A nanobody against a Pseudomonas PepSY domain-containing protein

A methionine sits in a loop of our target, a PepSY domain-containing protein from Pseudomonas, offering a flexible, oily side chain to anything that approaches. Around it lie glycines, other hydrophobic residues, a few charges and neighbouring strands. What should a nanobody put against such a surface?

The target sequence: MKNTLLILASTLLLGAAAHAQAACDATLVKDLIGKKFDAATEKDAKARAGADIVRSTLPGGMFVTKDGANINRLSIMVDEEGKIKSITCN

The starting nanobody: EVQLVESGGGLVQPGGSLRLSCAASGFTISDYDMSWVRQAPGKGLEWIGRINPKGSTAYNPSLKSLVTISRDNSKNTLYLQMNSLRAEDTATYYCARYDEDTWYLEYWGQGTTVTVSS

Computed backbone of the complex, before any changes:
Amino acid sequence: MKNTLLILASTLLLGAAAHAQAACDATLVKDLIGKKFDAATEKDAKARAGADIVRSTLPGGMFVTKDGANINRLSIMVDEEGKIKSITCN
Amino acid sequence: EVQLVESGGGLVQPGGSLRLSCAASGFTISDYDMSWVRQAPGKGLEWIGRINPKGSTAYNPSLKSLVTISRDNSKNTLYLQMNSLRAEDTATYYCARYDEDTWYLEYWGQGTTVTVSS
Repeated sequence: MKNTLLILASTLLLGAAAHAQAACDATLVKDLIGKKFDAATEKDAKARAGADIVRSTLPGGMFVTKDGANINRLSIMVDEEGKIKSITCN
Repeated sequence: EVQLVESGGGLVQPGGSLRLSCAASGFTISDYDMSWVRQAPGKGLEWIGRINPKGSTAYNPSLKSLVTISRDNSKNTLYLQMNSLRAEDTATYYCARYDEDTWYLEYWGQGTTVTVSS
């Protein structure tokens, strides 16, 4: 009958949903550790972890950035054999 | 307590060779992944390579033919051998210790400067 109350409730829920944006969660992609790293796996890991951005090392490489952690970035360490060594949000 | 001190930098002619040293104190270098990193003037950091506790090395593919990483555990010292140096190899060279818990190179030396000039 009256849609004004539903509109206000929907607006508040939409606002709350916007503020509750999913953060990067590497626990959701732990199954990928030990698997071959490639573009498809990178895309899958980023999406499943809910990350805004993704980065990876060269095989056997290290991250050299000194800019501190980014909780919305998925970081993938790739071992010398081209397999995923570890995955975290930082 | 953890300290890294690079040395061996200086002025070198193009085509020359240079060996850099990194003396470590406060920890045993063979217990950690150790890296060399460089920064050319006005540029970002560039990872050169690393040596792990087992002595296995990995290198940036763009630099692999020019550099060799080694260590002397009795001196607690890391080395970077550089050959066939070019002007673009002019940079400050750092050694750094990797921290598994943070995924960063947490401890850095102050660097040693290499200038390649004709």

Residues are numbered sequentially along each chain, without an antibody numbering scheme. Every complex here is a model, and every binding outcome is a prediction rather than a measurement.

That methionine is the target's M62, and at the outset the binder meets it with D33 in CDR1, R50 in CDR2 and Y98 in CDR3. The binder's L45, W47 and L105 gather around target V64, its W103 lies across the strands, and its R50 forms a salt bridge with target E80. We compare each mutant with the baseline, meaning the best design so far.

1. Which direction does predicted binding move with Y98D and Y104F? Downward. In the baseline's CDR3, Y98 rests against target M62 and M77, and Y104 against target T65. The mutant has no reliable placement, so we must infer the cause: aspartate brings a charge to oily methionines, while phenylalanine removes a hydroxyl. Either could matter, and we keep neither.

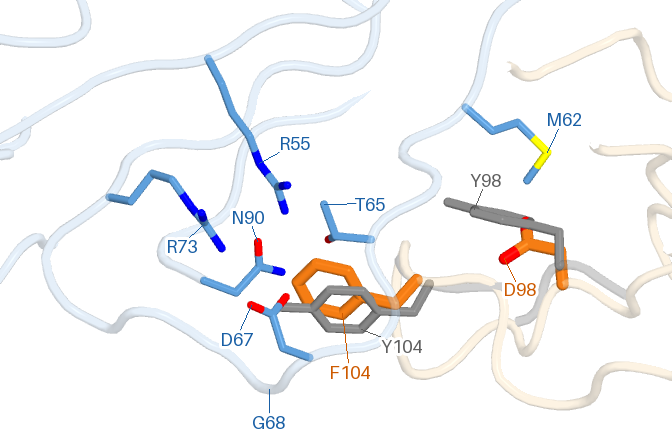
Y98D and Y104F near target M62, T65 and D67, with old side chains in gray, new ones in orange and target residues in blue. Dashes in these pictures mark polar contacts in a single prediction; a bond that most other predictions lack is treated as absent in the text.

2. Say we engineer D33E and W103L into the binder: gain, loss, or no real change? A predicted loss. Binder D33 touches target M62, and W103 covers target M77, S86, I87 and T88. Leucine probably cannot match the reach of a tryptophan ring, but the modelled complex is uncertain, and the longer acid at 33 may share the blame. The baseline stands.

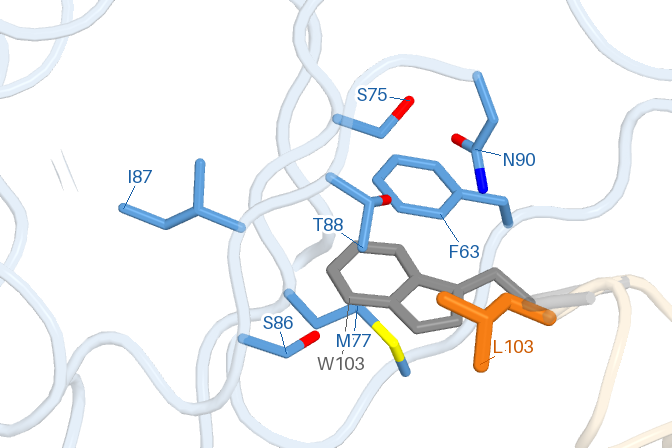
W103L beside target M77, S86, I87 and T88.

3. Is binding enhanced by Y98V with D99N? Yes, the prediction is enhanced binding. The smaller V98 keeps target M62 and releases M77, while position 99 makes no lasting contact before or after. The binder shifts: its T102 gains a backbone hydrogen bond to target S86, W103 reaches target K85, and Y104 trades target T65 for M77. Binder D33 leaves target M62, and W47 leaves target L58. Less bulk and less charge may let CDR3 settle differently. Both substitutions enter the baseline.

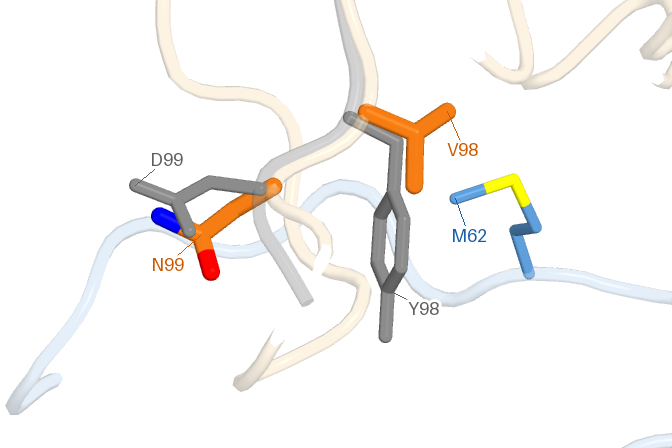
Y98V and D99N with target M62, the old binder laid onto the new pose.

4. If V98K and W103M are made, would you expect a stronger or weaker binder? Much weaker, by prediction. Binder V98 and W103 both lean on target M62, with W103 also spanning M77, K85 and S86. No dependable arrangement emerges for the mutant. A charge beside methionine and the loss of a broad ring are both plausible costs, and we drop the pair.

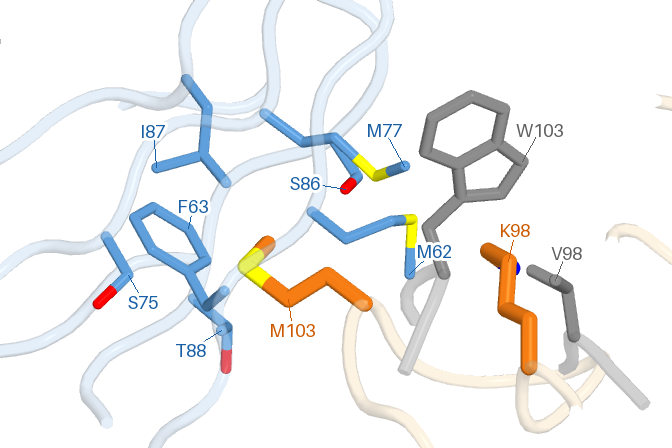
V98K and W103M among target M62, F63, M77 and S86.

5. Which way does predicted binding move with Y104S alone? Downward. The baseline's Y104 lies against target M77, T88 and N90, hydrogen bonding to T88 and N90, whereas serine only grazes target M62 and F63. Binder W103 gains a backbone-to-backbone hydrogen bond with target F63, and W108 meets target K66, but T102 loses its bond to target S86. The gains apparently fall short of the losses, so tyrosine stays.

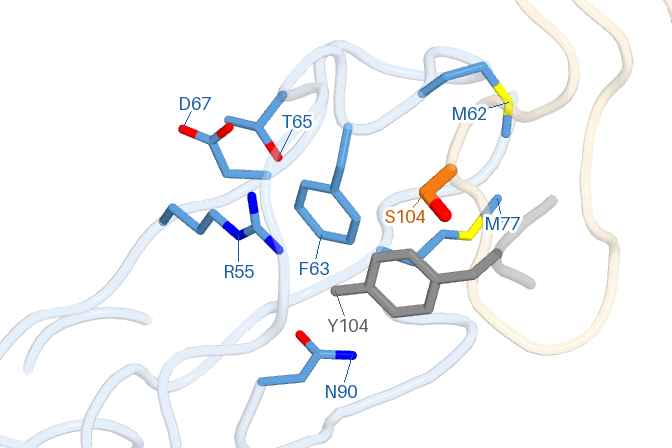
Y104S with target M62, F63, M77 and N90.

6. Say we introduce S35M and T102A: gain, loss, or no real change? A large predicted loss. Binder S35, in CDR1, just brushes target M62, and T102, in CDR3, has a backbone hydrogen bond to target S86. The mutant cannot be placed with confidence. Methionine may crowd the interface, or alanine may alter the loop's shape. Neither is carried forward.

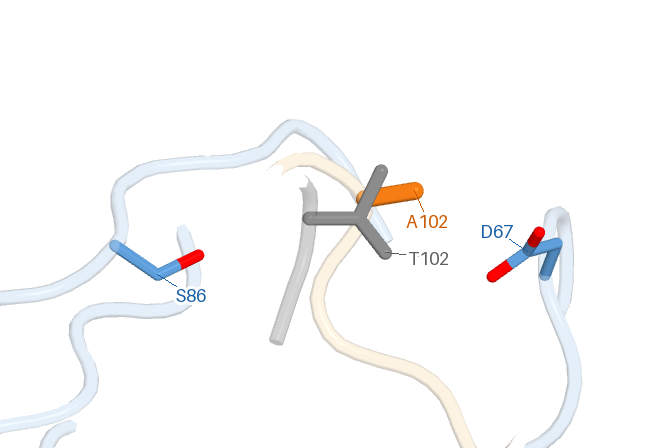
T102A near target D67 and S86, the mutant laid onto the earlier design's pose.

7. Is binding enhanced by D33S? No, it is predicted to diminish. Neither side chain at this CDR1 position holds a steady contact, so the effect appears indirect. Binder Y104 leaves target T88 and gains a hydrogen bond to target R55, while T102 loses its bond to target S86. The contacts do not reveal why position 33 causes this. We keep D33.

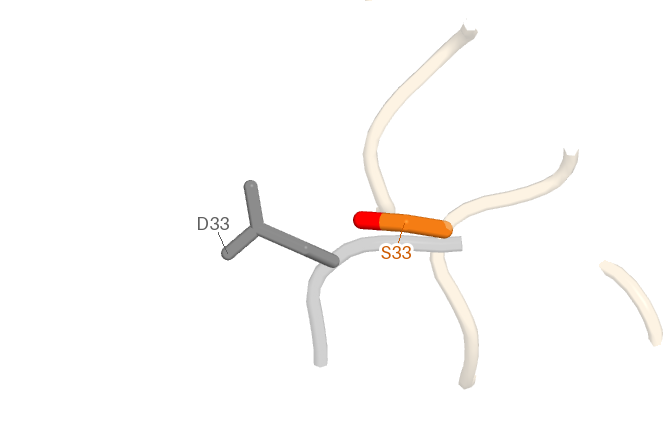
D33S, with no target residue close enough to be drawn.

8. If Y104S and E106Q are made together, would you call the result stronger or weaker? Stronger, in the prediction. Binder S104 gives up tyrosine's contacts with target M77 and T88, but still hydrogen bonds to N90 and now touches D67. Binder N99 also hydrogen bonds to target D67, and S35 settles against target M62. Lost are binder R50's salt bridge, T102's bond to target S86 and V37's contact with target V64. Since Y104S alone fares worse on the same baseline, E106Q makes the difference here, although position 106 has no steady contact either way. Perhaps removing its charge lets CDR3 approach the acidic D67. This pair joins the baseline.

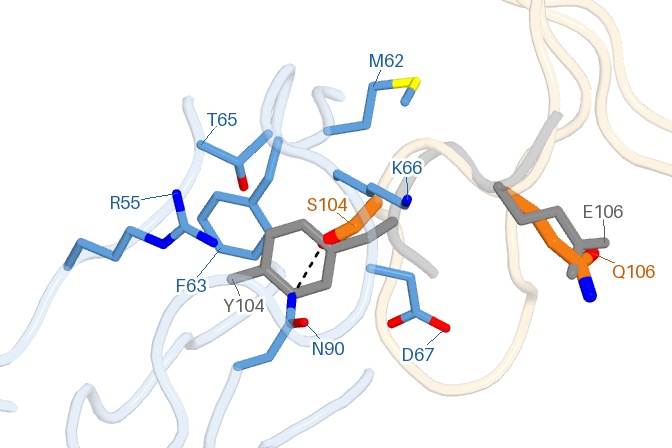
Y104S and E106Q near target T65, K66, D67 and N90, the old binder laid onto the new pose.

9. Which direction does predicted binding move with A58Y? Upward. In CDR2, alanine scarcely reaches target G60 and E80. Tyrosine lies against E80, and the binder's framework W47 regains target L58. The ring probably fills space that a methyl group leaves open, and we carry Y58 forward.

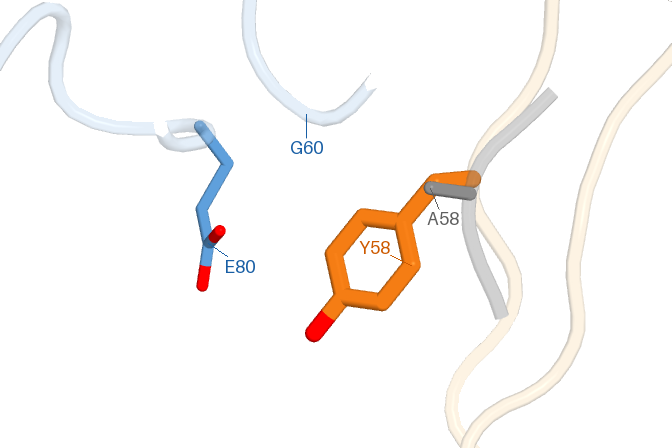
A58Y beside target G60 and E80.

10. Say we build in S104W and L105K: gain, loss, or no real change? A large predicted loss. In the baseline, S104 engages target D67 and N90, while L105 nestles against target M62, V64 and T65 and pairs its backbone with those of T65 and D67. The mutant docks differently, with W104 on target F37, D38, A39 and E42, and K105 in a salt bridge with E42. Bulk and charge seem to fit the original site poorly, and the new contacts do not compensate. The baseline holds.

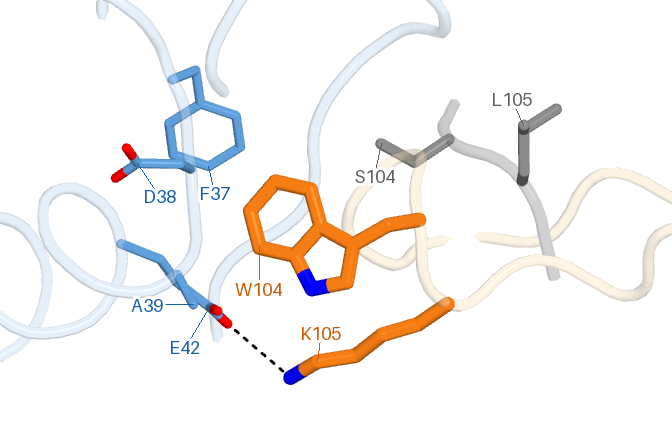
S104W and L105K with target F37, D38, A39 and E42, the old binder laid onto the new pose.

11. Is binding enhanced by D31S and S35G, both in CDR1? Yes, predicted binding is enhanced. Position 31 has no stable contact in either form. Glycine at 35 retains only a glancing touch on target M62, which gains binder R50 as a neighbour and loses L105. Extra room may let the methionine reseat, though the contacts cannot tell us which substitution helps. Both pass into the baseline.

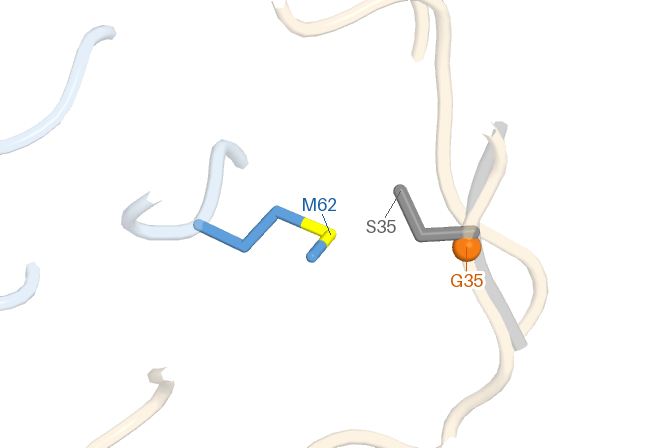
S35G next to target M62.

12. If Y58G and S104Y are made, is the binder stronger or weaker? Far weaker, as computed. Binder Y58 covers target G60 and E80, and S104 sits against target D67 while hydrogen bonding to N90. With no trustworthy complex for the mutant, we can only infer that glycine forfeits packing and tyrosine disturbs the polar fit. We adopt neither.

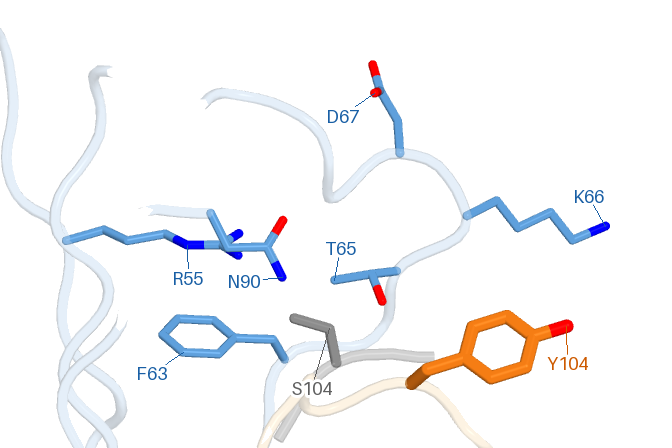
S104Y near target F63, K66, D67 and N90.

13. Where does predicted binding go with T102P and L105N? Sharply downward. By now binder T102 hydrogen bonds to target D67 and touches T88 and N90, while L105 lies along target V64 and T65. The mutant finds no convincing position. Proline removes a hydroxyl and constrains the backbone, and asparagine puts a polar group beside valine, so either might unsettle CDR3. The baseline is unchanged.

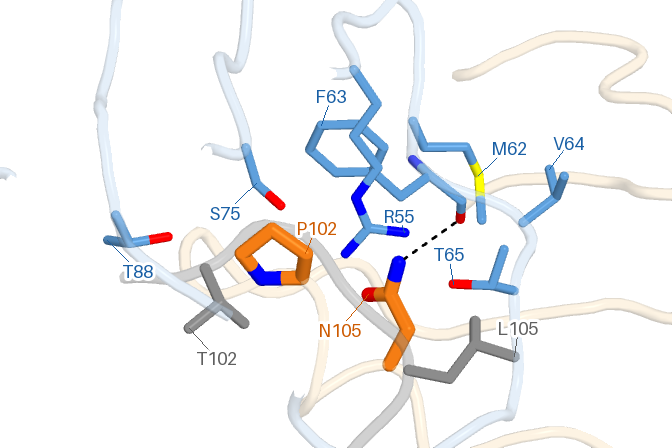
T102P and L105N with target M62, V64, T65 and T88.

14. Say we engineer Y58K and S104Y: gain, loss, or no real change? A heavy predicted loss. Lysine could in principle pair with target E80, where binder Y58 rests, but no reliable model supports that bridge. Meanwhile, a large ring replaces the serine that meets target D67 and N90. We cannot separate these effects, and both substitutions are set aside.

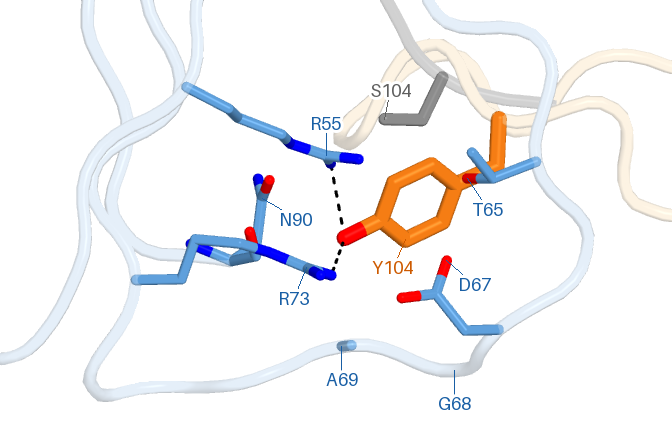
S104Y among target R55, D67, G68 and N90.

15. Is binding enhanced by N99D with S104Y? No, predicted binding is greatly diminished. Binder D99 loses asparagine's hold on target D67, plausibly because like charges repel. Y104 also leaves D67, lying against target F63, M77, T88 and N90 and hydrogen bonding to T88 and N90. Binder R50 recovers its salt bridge, but D101 loses a backbone hydrogen bond to target S86. The new contacts look attractive, yet apparently cannot replace those surrendered. We retain the baseline.

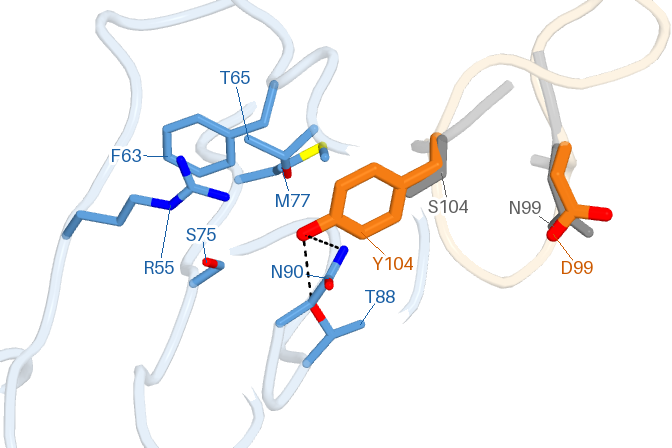
N99D and S104Y with target F63, M77, T88 and N90, the old binder laid onto the new pose.

16. If T102S and S104Y are made, would you expect a stronger or weaker binder? The prediction is much weaker. Binder T102 and S104 both touch target D67 and N90. Serine at 102 keeps a hydroxyl but sheds a methyl group, while tyrosine adds bulk nearby. That may disrupt the polar cluster, though the mutant's placement is too uncertain to show it. Neither substitution stays.

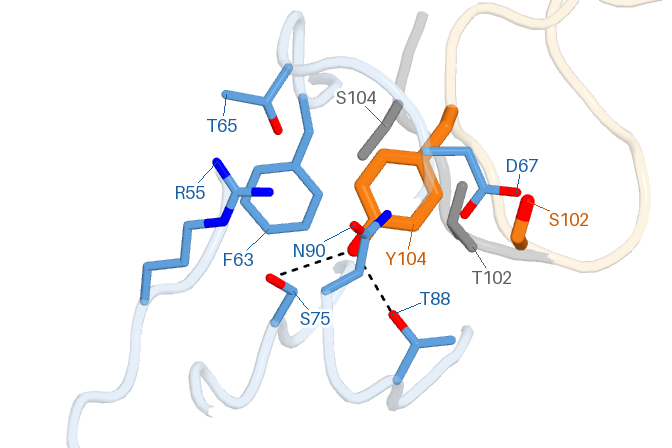
T102S and S104Y near target D67, T88 and N90.

17. Which direction does predicted binding move with S31D and S104Y? Steeply downward. Binder position 31 still has no steady contact. Y104 hydrogen bonds to target R55, S75 and T88 and spreads over F63, D67, M77, T88 and N90, while binder R50 and Y58 gain polar contacts with target E80. However, serine's bond to target N90 is gone, and binder N99 lets go of target D67. Those losses may outweigh the gains, though the charge at 31 could contribute. The baseline remains.

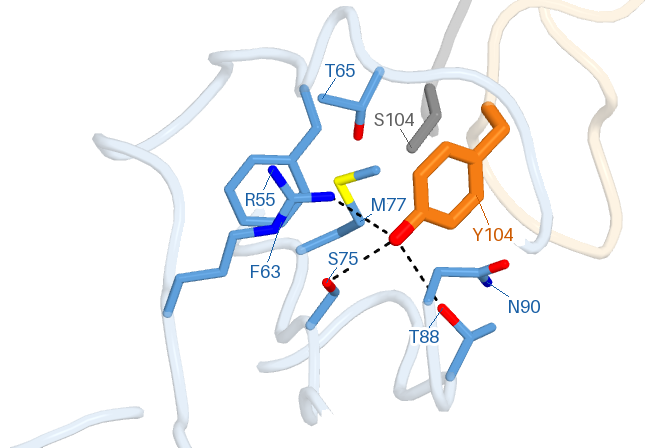
S104Y with target R55, F63, S75, M77 and T88.

The best design overall is mutant 11, predicted to bind far better than the start. It carries D31S, S35G, A58Y, Y98V, D99N, Y104S and E106Q, and its interface is modelled with confidence.

Its sequence: EVQLVESGGGLVQPGGSLRLSCAASGFTISSYDMGWVRQAPGKGLEWIGRINPKGSTYYNPSLKSLVTISRDNSKNTLYLQMNSLRAEDTATYYCARVNEDTWSLQYWGQGTTVTVSS

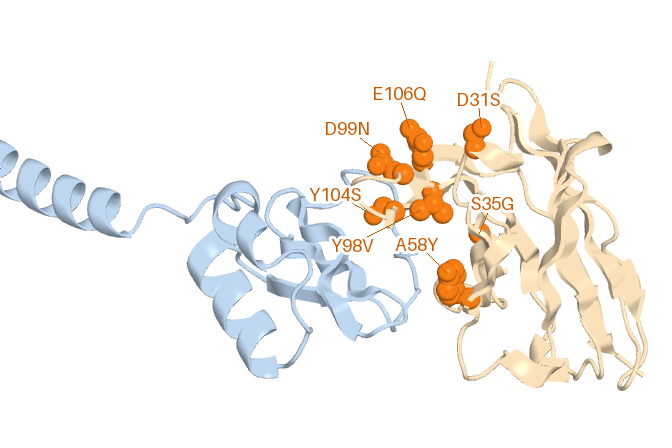
The whole final complex, with the target in pale blue, the binder in pale orange and side chains that differ from the start as orange spheres.

So what does this target want? Along its loop from L58 to V64, the predictions favor largely hydrophobic company: binder W47, R50 and a compact V98 around target M62, with glycine leaving room at 35, and binder V37, L45 and L105 around target V64. They favor tyrosine at binder position 58, against target G60 and E80, and tryptophan at 103, against target M77 and K85. Backbone pairing ties binder W103 to target F63, and L105 to target T65 and D67.

Around target D67 and N90, the predictions favor small, neutral hydrogen bonders, namely binder N99, T102 and S104, with serine preferred only once Q106 accompanies it. In that setting, every mutant with a large ring at 104 fares much worse, although each also carries another substitution. With the same caution, the predictions argue against charges at binder positions 98, 99 and 105, against replacing T102 and against shrinking W103. They also favor keeping D33, a reminder that a residue can matter without steadily touching the target.